Q: The target is thiol reductase thioredoxin from Flavobacteriales: MSKFGQLIDGTNPLLLVFYNEVDKVSSSMHPILKDVAATMGDSAKVIKINVDKNLKLAEALRVKALPTLMIYKDGEMLWRQSGEQDANTLVGLIKDHVA

The starting nanobody, numbered sequentially along its chain: DVQLVESGGGLVQAGGSLRVSCAASGRTSSIYASGWFRQAPGKEREFVAAIRSNSGRTYYADSVKGRFTISRDSAKNTVYLQMNSLKPEDTAVYYCAAVNNPFGGRASEEENYDYWGQGTQVTVSS

In silico complex, binder last:
């Protein structure tokens, strides 16, 4: 079973954020994602994916712009958007998909 | 690439059961998920069920939940749809579909699937 396949199968929401070190907008998301993780605690996971270390996955999910954010639950992508998001918006989106 | 061939369609009385099969060939080890869609005359194709190759997680349309069961035999590279308590409304061409990538949406979205079979006719008579 692939690591990514296992990651998206959780019953709690998973927020994925695609970034790279060169794109300053996507890497500036790091403190925002820390706040989201702290707020959600055990109710959600927040995972950052460096596209340069995960080229095949980024291609498979058609990640073109950075940052690209996705919410997964139960193996399905429930929401996706490119561009910056603030912590309050992300917390709200994640809470909408908590069972 | 992956090729999909459905079989097992036919005529069945309402309340009856039928099992359709989807045999996969080619690069079958790369299949992430397989599913069934169906299309009745004059209607758009709709999702029926899907199964993840490795985890075995299943997904069902509400209209078939409790009546249909999707399963997979990895040794035979074959996905089955067991259809019980069949209704005339289940009459359709049933298409097998597969994808090599994680879902980019819900399992029910046709856009997730890259490979499709030619379909098998299921007819449920009153």
């Amino acid at each position: 079973m692939s690591k990514f396949g296992q990651l998206i199968d959780g019953t709690n929401p998973l927020l994925l954020v695609f970034y790279n070190e060169v794109d300053k907008v996507s890497s500036s998301m790091h403190p925002i994602l820390k706040d989201v993780a702290a707020t959600m605690g055990d109710s959600a996971k927040v995972i950052k994916i460096n596209v340069d270390k995960n080229l095949k996955l980024a291609e498979a999910l058609r990640v073109k712009a950075l940052p690209t954010l996705m919410i997964y639950k139960d193996g399905e992508m429930l929401w996706r958007q490119s561009g910056e998001q603030d912590a309050n918006t992300l917390v709200g989106l994640i809470k909408d998909h908590v069972a | 690439d992956v090729q999909l061939v459905e079989s097992g369609g036919g005529l069945v009385q309402a309340g009856g059961s039928l099992r359709v099969s989807c045999a996969a060939s080619g690069r079958t080890s790369s299949i992430y998920a397989s599913g069934w869609f169906r299309q009745a005359p004059g209607k758009e194709r709709e999702f029926v069920a899907a199964i993840r190759s490795n985890s075995g997680r299943t997904y069902y349309a509400d209209s078939v939940k409790g009546r249909f069961t999707i399963s997979r035999d990895s040794a035979k590279n074959t996905v089955y749809l067991q259809m019980n308590s069949l209704k005339p409304e289940d009459t359709a061409v049933y298409y097998c579909a597969a994808v090599n990538n994680p879902f980019g949406g819900r399992a029910s979205e046709e856009e997730n699937y890259d490979y499709w079979g030619q379909g098998t006719q299921v007819t449920v008579s009153s």

A: All structures and outcomes here are computed predictions, with no binding measured.

Q: The first step is F103T/G104V/A107G, in CDR3. The backbones of Phe103 and Ala107 hydrogen-bond to target Tyr72 and Glu76 respectively, and Gly104 grazes target Met77. Would this variant be preferred over the starting design?

A: No, the start is predicted to bind far better. The variant finds no reliable pose. Branched threonine and valine, plus a flexible glycine, may reshape the loop that presents those backbone bonds.

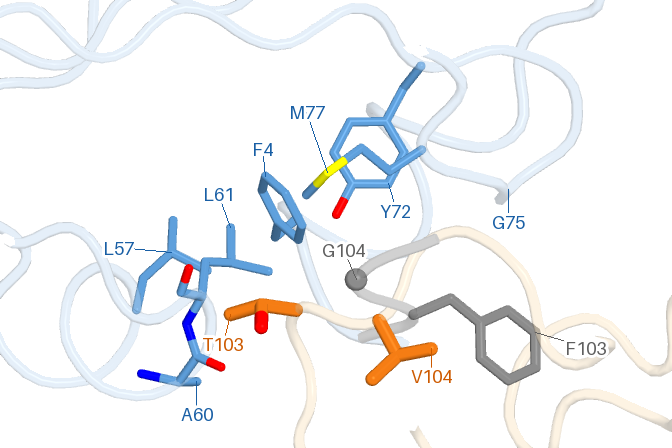
F103T/G104V overlaid on the earlier pose near Tyr72 and Met77, with old side chains gray, new ones orange and target residues blue. Here and below, any dashes link polar atoms that lie close in one sampled model; the discussion ignores those that don't recur across predictions.

Q: Next is N54Y/G105A/R106N. Asn54 in CDR2 brushes target Met1 and Ser2. In CDR3, Gly105 bonds backbone to backbone with target Met77, and Arg106 skims target residues 76–78. Is stronger binding predicted?

A: No, it appears much weaker. The pose shifts, with Tyr54 against target Ser2, Gly5, Gln6 and Asp9, and Asn106 bonding to target Glu76. Position 105 loses its backbone bond and binder Arg57 its hold on Asp9, which probably outweighs the gains.

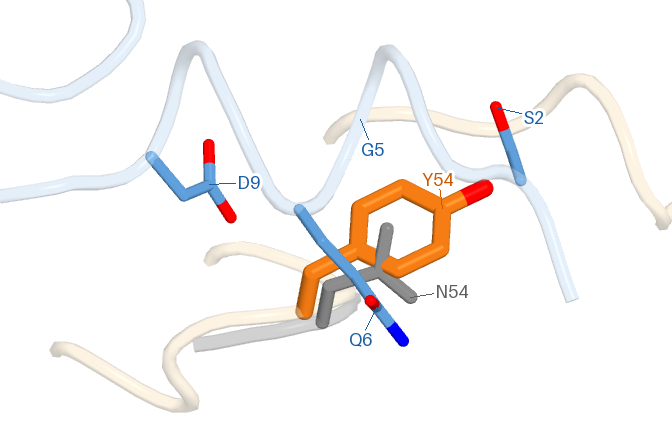
N54Y near target Ser2, Gly5, Gln6 and Asp9, with the old binder overlaid on the new pose.

Q: N54D/G105L changes the same lightly touching Asn54 and backbone-bonded Gly105. Is it predicted to be worse than the current lead?

A: Yes, far worse, with no dependable placement. Leucine may crowd the close backbone approach that glycine allows, though the swaps aren't tested separately.

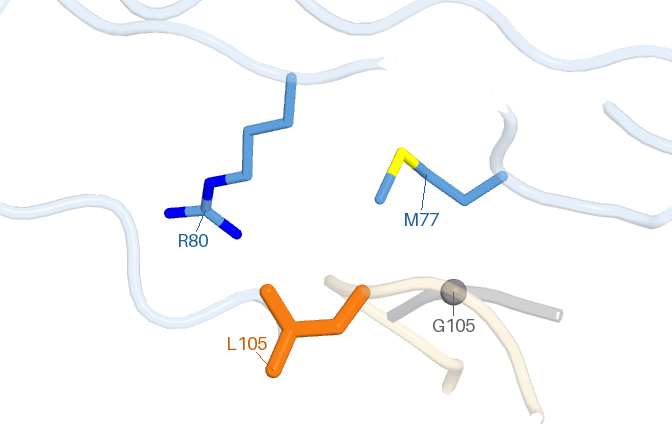
G105L beside target Met77 and Arg80.

Q: In Y32E/N101D/P102R, CDR1's Tyr32 grazes target Ile8 and Gly75, while CDR3's Asn101 and Pro102 rest on target Ala60 and Phe4 respectively. How does predicted binding compare?

A: It is much weaker, and the complex is unresolved. Arginine may suit the nonpolar Phe4 surface poorly, and removing proline could loosen the loop, but several charges arrive together.

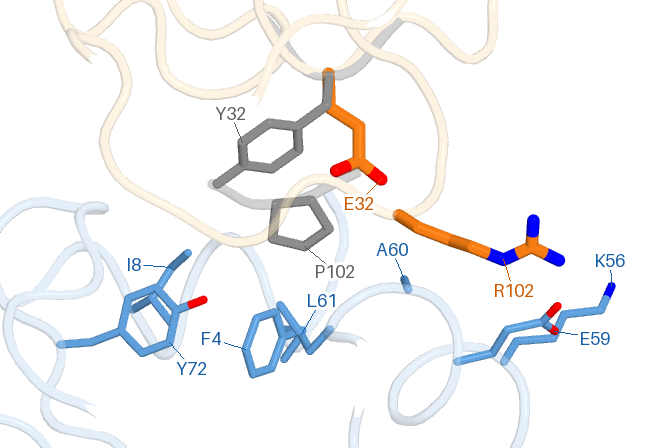
P102R/Y32E overlaid on the earlier pose near target Phe4, Ile8 and Leu61.

Q: N54L/G105F/A107M enlarges the residues facing target Met1, Met77 and Glu76. Is predicted binding up, down or flat?

A: Down, sharply. In a shifted pose, Leu54 meets target Met1 and Gln6, Phe105 meets target Leu61, and Met107 keeps the backbone bond to Glu76. The Met77 bond goes, along with binder Arg57's salt bridge to target Asp9 and binder Pro102's contact with target Phe4. Added bulk seems to displace the original fit.

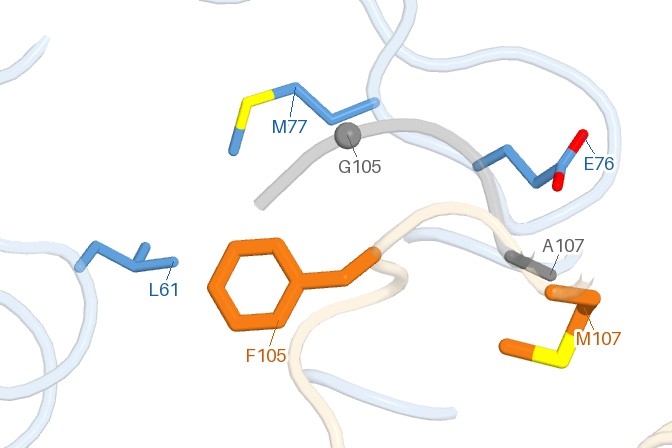
G105F/A107M near target Leu61, Glu76 and Met77.

Q: P102L/G105N replaces the proline on target Phe4 and the glycine paired with target Met77. Would it be preferred?

A: No, the current lead is predicted to bind far better, and the variant has no settled pose. Proline restricts a backbone and glycine permits unusual turns, so both may shape CDR3.

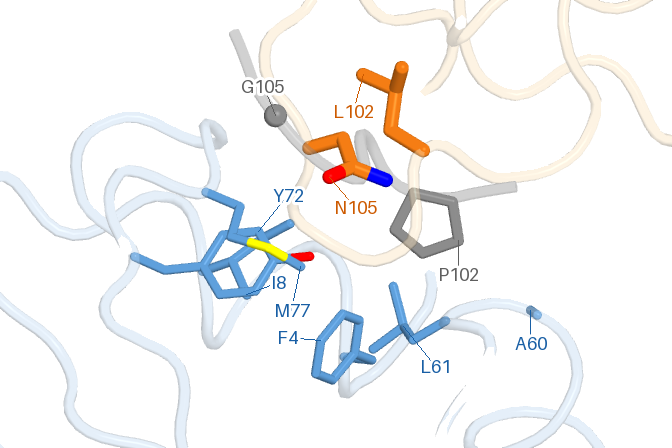
G105N/P102L overlaid on the earlier pose near target Phe4 and Met77.

Q: Now R52K/R57E/N101T. In CDR2, Arg52 bonds to target Gly5's backbone, both arginines form salt bridges with target Asp9, and Arg57 also pairs with target Asp74. Asn101 touches target Ala60. Is stronger binding predicted?

A: No, it appears far weaker, without a trustworthy pose. Glu57 would put negative charge beside those aspartates, making repulsion a plausible contributor.

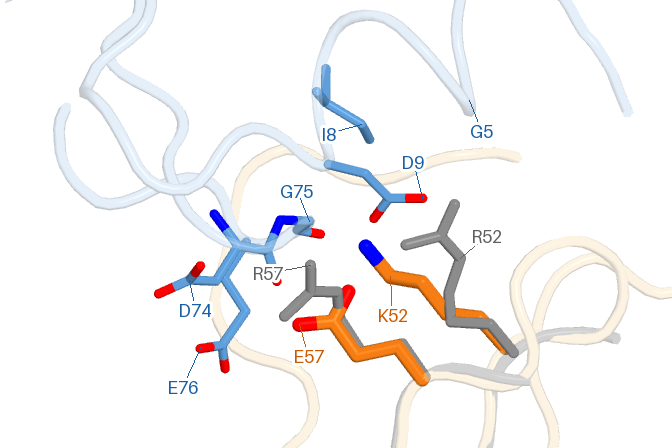
R57E/R52K overlaid on the earlier pose near target Asp9 and Asp74.

Q: Y32W/N54D/N101D alters the light contacts of Tyr32 with target Ile8 and Gly75 and of Asn54 with target Met1 and Ser2, plus Asn101's contact with target Ala60. Is it predicted to be worse?

A: No, it is better, and becomes the current lead. Trp32 lies against target Gly5, whose lack of a side chain may leave room for the broad ring. Asp54 contacts Met1 and hydrogen-bonds to Ser2, while Asp101 keeps Ala60 and adds a salt bridge to target Arg62. Binder Ser55 also reaches Met1, and binder Arg57 bonds to target Asp74's backbone. No single swap can claim the gain, but both aspartates appeared in earlier losing steps, so their companions likely mattered there.

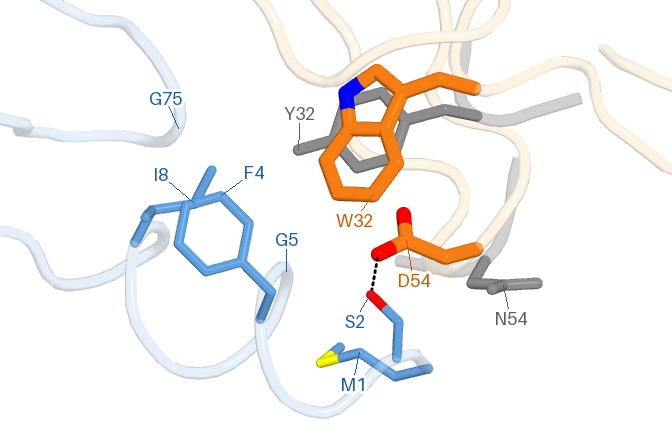
Y32W/N54D near target Met1, Ser2 and Gly5.

Q: D54Y/F103Q changes the aspartate bonded to target Ser2 and the phenylalanine whose backbone bonds to target Tyr72. How does predicted binding compare with the current lead?

A: It is far weaker, with no credible docking. Tyrosine may be too long to reproduce the Ser2 bond, and Phe103's ring may support the loop.

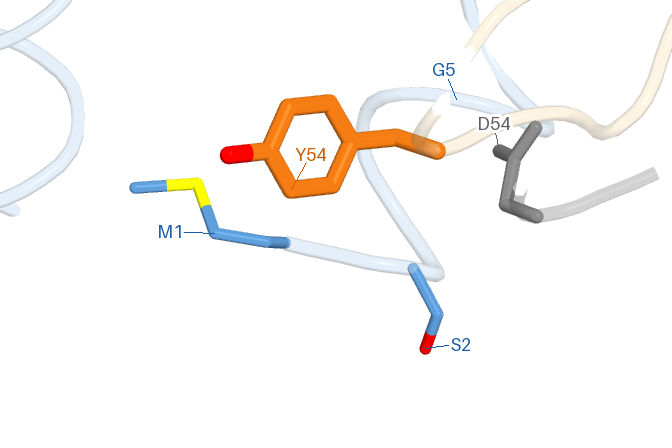
D54Y beside target Met1, Ser2 and Gly5.

Q: In S55T/G105L/R106K, Ser55 touches target Met1, Gly105 pairs with target Met77, and Arg106 lies along target Glu76 and Leu78. Up, down or flat?

A: Down, steeply, with no stable placement predicted. The other swaps being conservative, suspicion falls on leucine at 105 again.

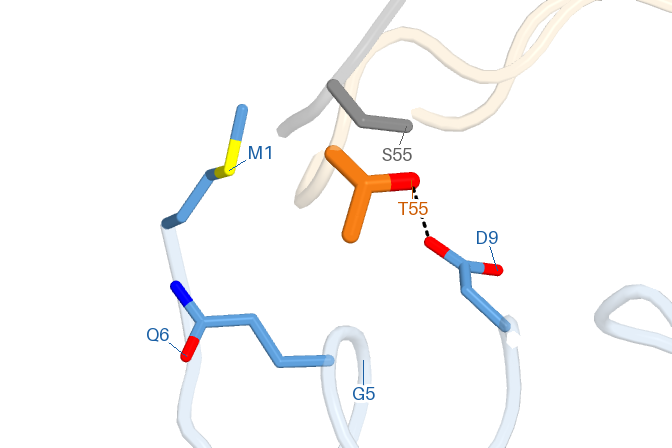
S55T near target Met1, Gln6 and Asp9.

Q: S55N/R57P/G105Q alters those same Met1 and Met77 contacts, plus the arginine bridging target Asp9 and Asp74. Would it be preferred?

A: No, predictions strongly favor the current lead and leave the variant's position uncertain. Proline cannot supply arginine's charge or hydrogen bonds, and glutamine may crowd position 105.

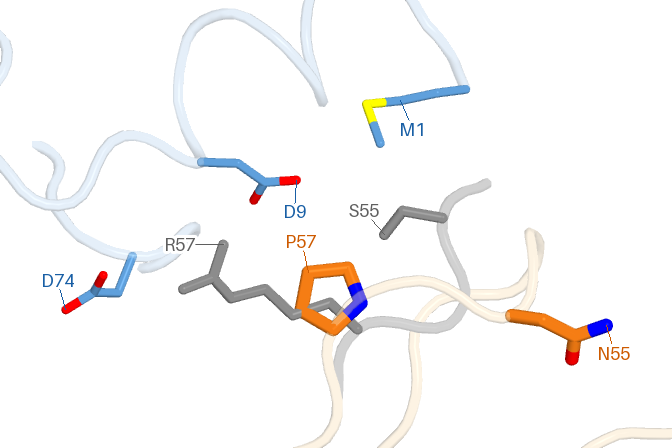
R57P/S55N overlaid on the earlier pose near target Met1, Asp9 and Asp74.

Q: F103N/G104R replaces Phe103, backbone-bonded to target Tyr72, and Gly104, just brushing target Met77. Is stronger binding predicted?

A: No, it appears much weaker, and no convincing pose emerges. Losing the ring may unsettle CDR3, and Arg104 would bring positive charge near target Arg62.

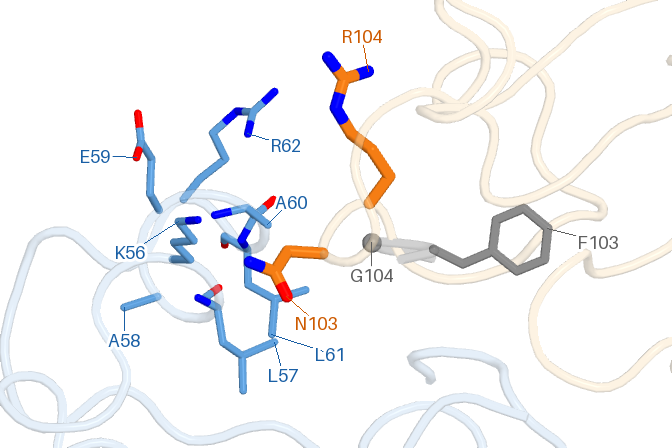
F103N/G104R overlaid on the earlier pose near target Ala60, Leu61 and Arg62.

Q: D54L/D101E changes Asp54, at target Met1 and Ser2, and Asp101, at target Ala60 and Arg62. Is it predicted to be worse?

A: Yes, by a wide margin. Leu54 only skims Ser2, and Glu101 keeps Ala60 but loses the salt bridge. Leucine's side chain cannot hydrogen-bond, and glutamate may misplace its charge. Either could contribute.

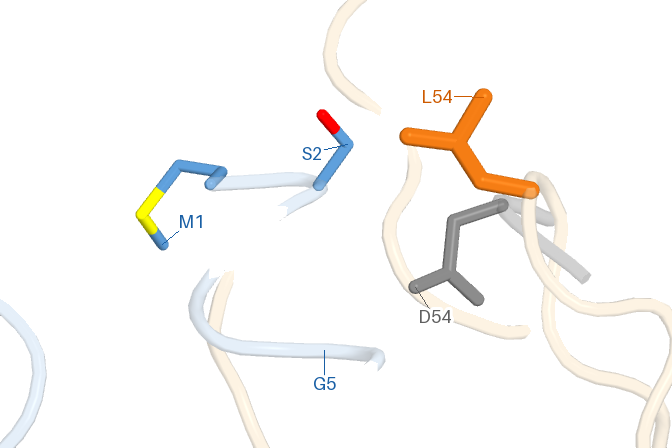
D54L beside target Met1, Ser2 and Gly5.

Q: D101N/G104M restores asparagine where Asp101 pairs with target Arg62, and replaces the glycine grazing target Met77. How does predicted binding compare?

A: It is tighter, so this becomes the current lead. Met104 settles against target Leu61, Arg62 and Met77. Asn101 retains target Ala60, though the salt bridge and binder Arg57's bond to target Asp74's backbone disappear. Flexible, nonpolar methionine plausibly fills space well enough to outweigh those losses, where branched valine or charged arginine might not fit. Its effect isn't isolated, however.

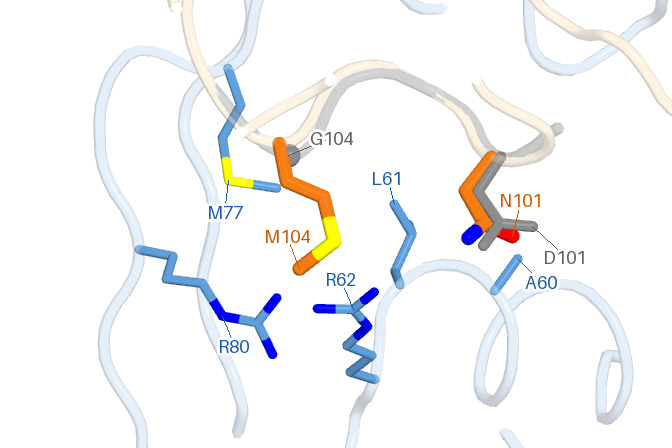
G104M/D101N near target Ala60, Leu61, Arg62 and Met77.

Q: S55Q/F103S/G105K changes the serine on target Met1 and the residues backbone-bonded to target Tyr72 and Met77. Up, down or flat?

A: Far down, and the prediction cannot place it reliably. Losing the ring at 103 and adding bulk at 105 could each distort CDR3.

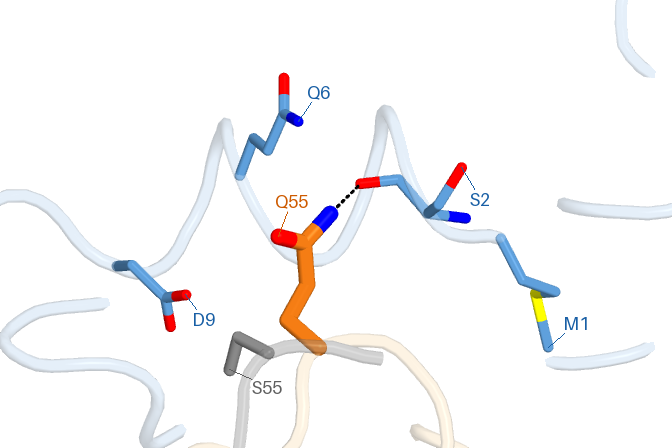
S55Q near target Met1, Ser2 and Gln6.

Q: In R52Q/D54G, Arg52 forms a salt bridge with target Asp9, while Asp54 bonds to target Ser2 and, through its backbone, to target Met1. Would it be preferred?

A: No, the current lead is predicted to bind better, though the gap is smaller than for the other losses. Neutral Gln52 only brushes Asp9, and Gly54 makes no lasting contact. Removing those polar anchors probably explains the drop.

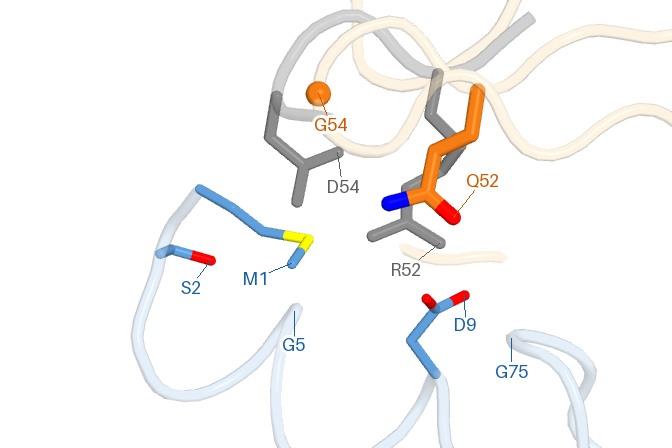
D54G/R52Q near target Met1, Ser2 and Asp9.

Q: R52K/Y59M changes that Asp9 partner and CDR2's Tyr59, which bonds to target Asp74's backbone and leans on target Glu76. Is stronger binding predicted?

A: No, it appears far weaker, with its pose undetermined. Lysine keeps the charge but not arginine's bonding geometry, and methionine lacks tyrosine's ring and hydroxyl. Either could matter.

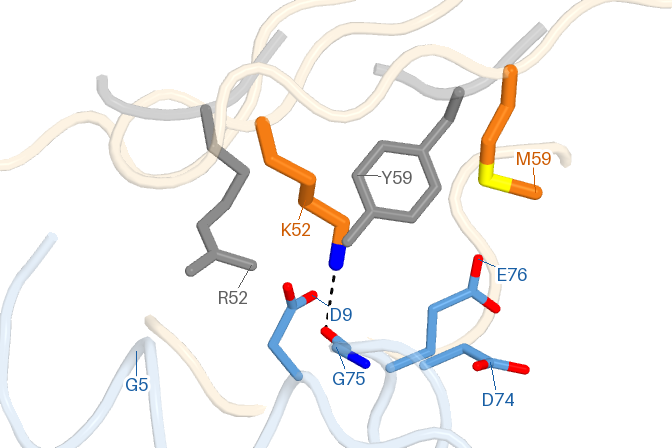
Y59M/R52K near target Asp9, Asp74 and Glu76.

Q: In D54I/P102I/M104D, Asp54 holds target Met1 and Ser2, Pro102 contacts target Phe4 and Leu61, and Met104 contacts target Leu61, Arg62 and Met77. Is it predicted to be worse?

A: Yes, much worse, with no reliable complex. It removes a hydrogen-bonding side chain and a rigid proline, and puts charge against a largely nonpolar patch, all plausible costs.

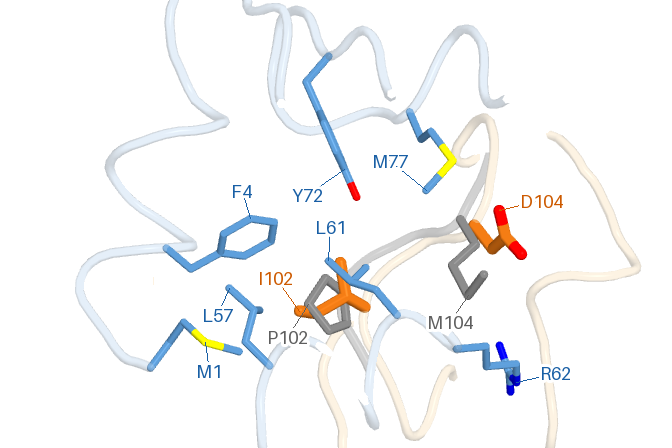
P102I/M104D near target Phe4, Leu61, Arg62 and Met77.

Q: Which design is best overall?

A: The one carrying Y32W/N54D/G104M, with position 101 back to asparagine. It is predicted to bind better than the start, through a confidently modelled interface.

Its sequence is: DVQLVESGGGLVQAGGSLRVSCAASGRTSSIWASGWFRQAPGKEREFVAAIRSDSGRTYYADSVKGRFTISRDSAKNTVYLQMNSLKPEDTAVYYCAAVNNPFMGRASEEENYDYWGQGTQVTVSS

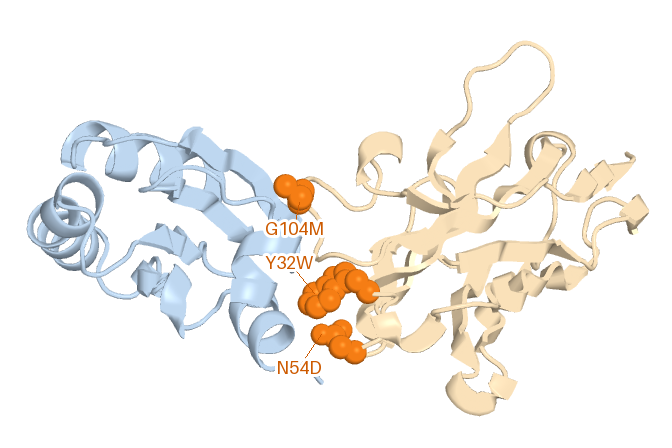
The final complex, with the target pale blue, the binder pale orange and side chains that differ from the start as orange spheres.

Q: What does this target want from a binder?

A: In CDR2, the predictions favor arginines at 52 and 57 facing target Asp9, with Arg57 also reaching target Asp74. They favor Tyr59 beside target Asp74 and Glu76, and short, polar Asp54 with Ser55 at the target's N-terminus. In CDR1, Trp32 offers a broad surface to target Gly5.

In CDR3, they favor Pro102 and Met104 against the nonpolar patch of target Phe4, Leu61 and Met77. Binder Phe103, Gly105 and Ala107 present backbone bonds to target Tyr72, Met77 and Glu76 respectively. Asparagine or aspartate can serve at 101, so the salt bridge to target Arg62 seems optional.

They disfavor any side chain at 105, losing Phe103's ring or Pro102, bulky residues at 54, charge at 104, and replacing either CDR2 arginine. Every step combines swaps, so these preferences are inferred from patterns across variants.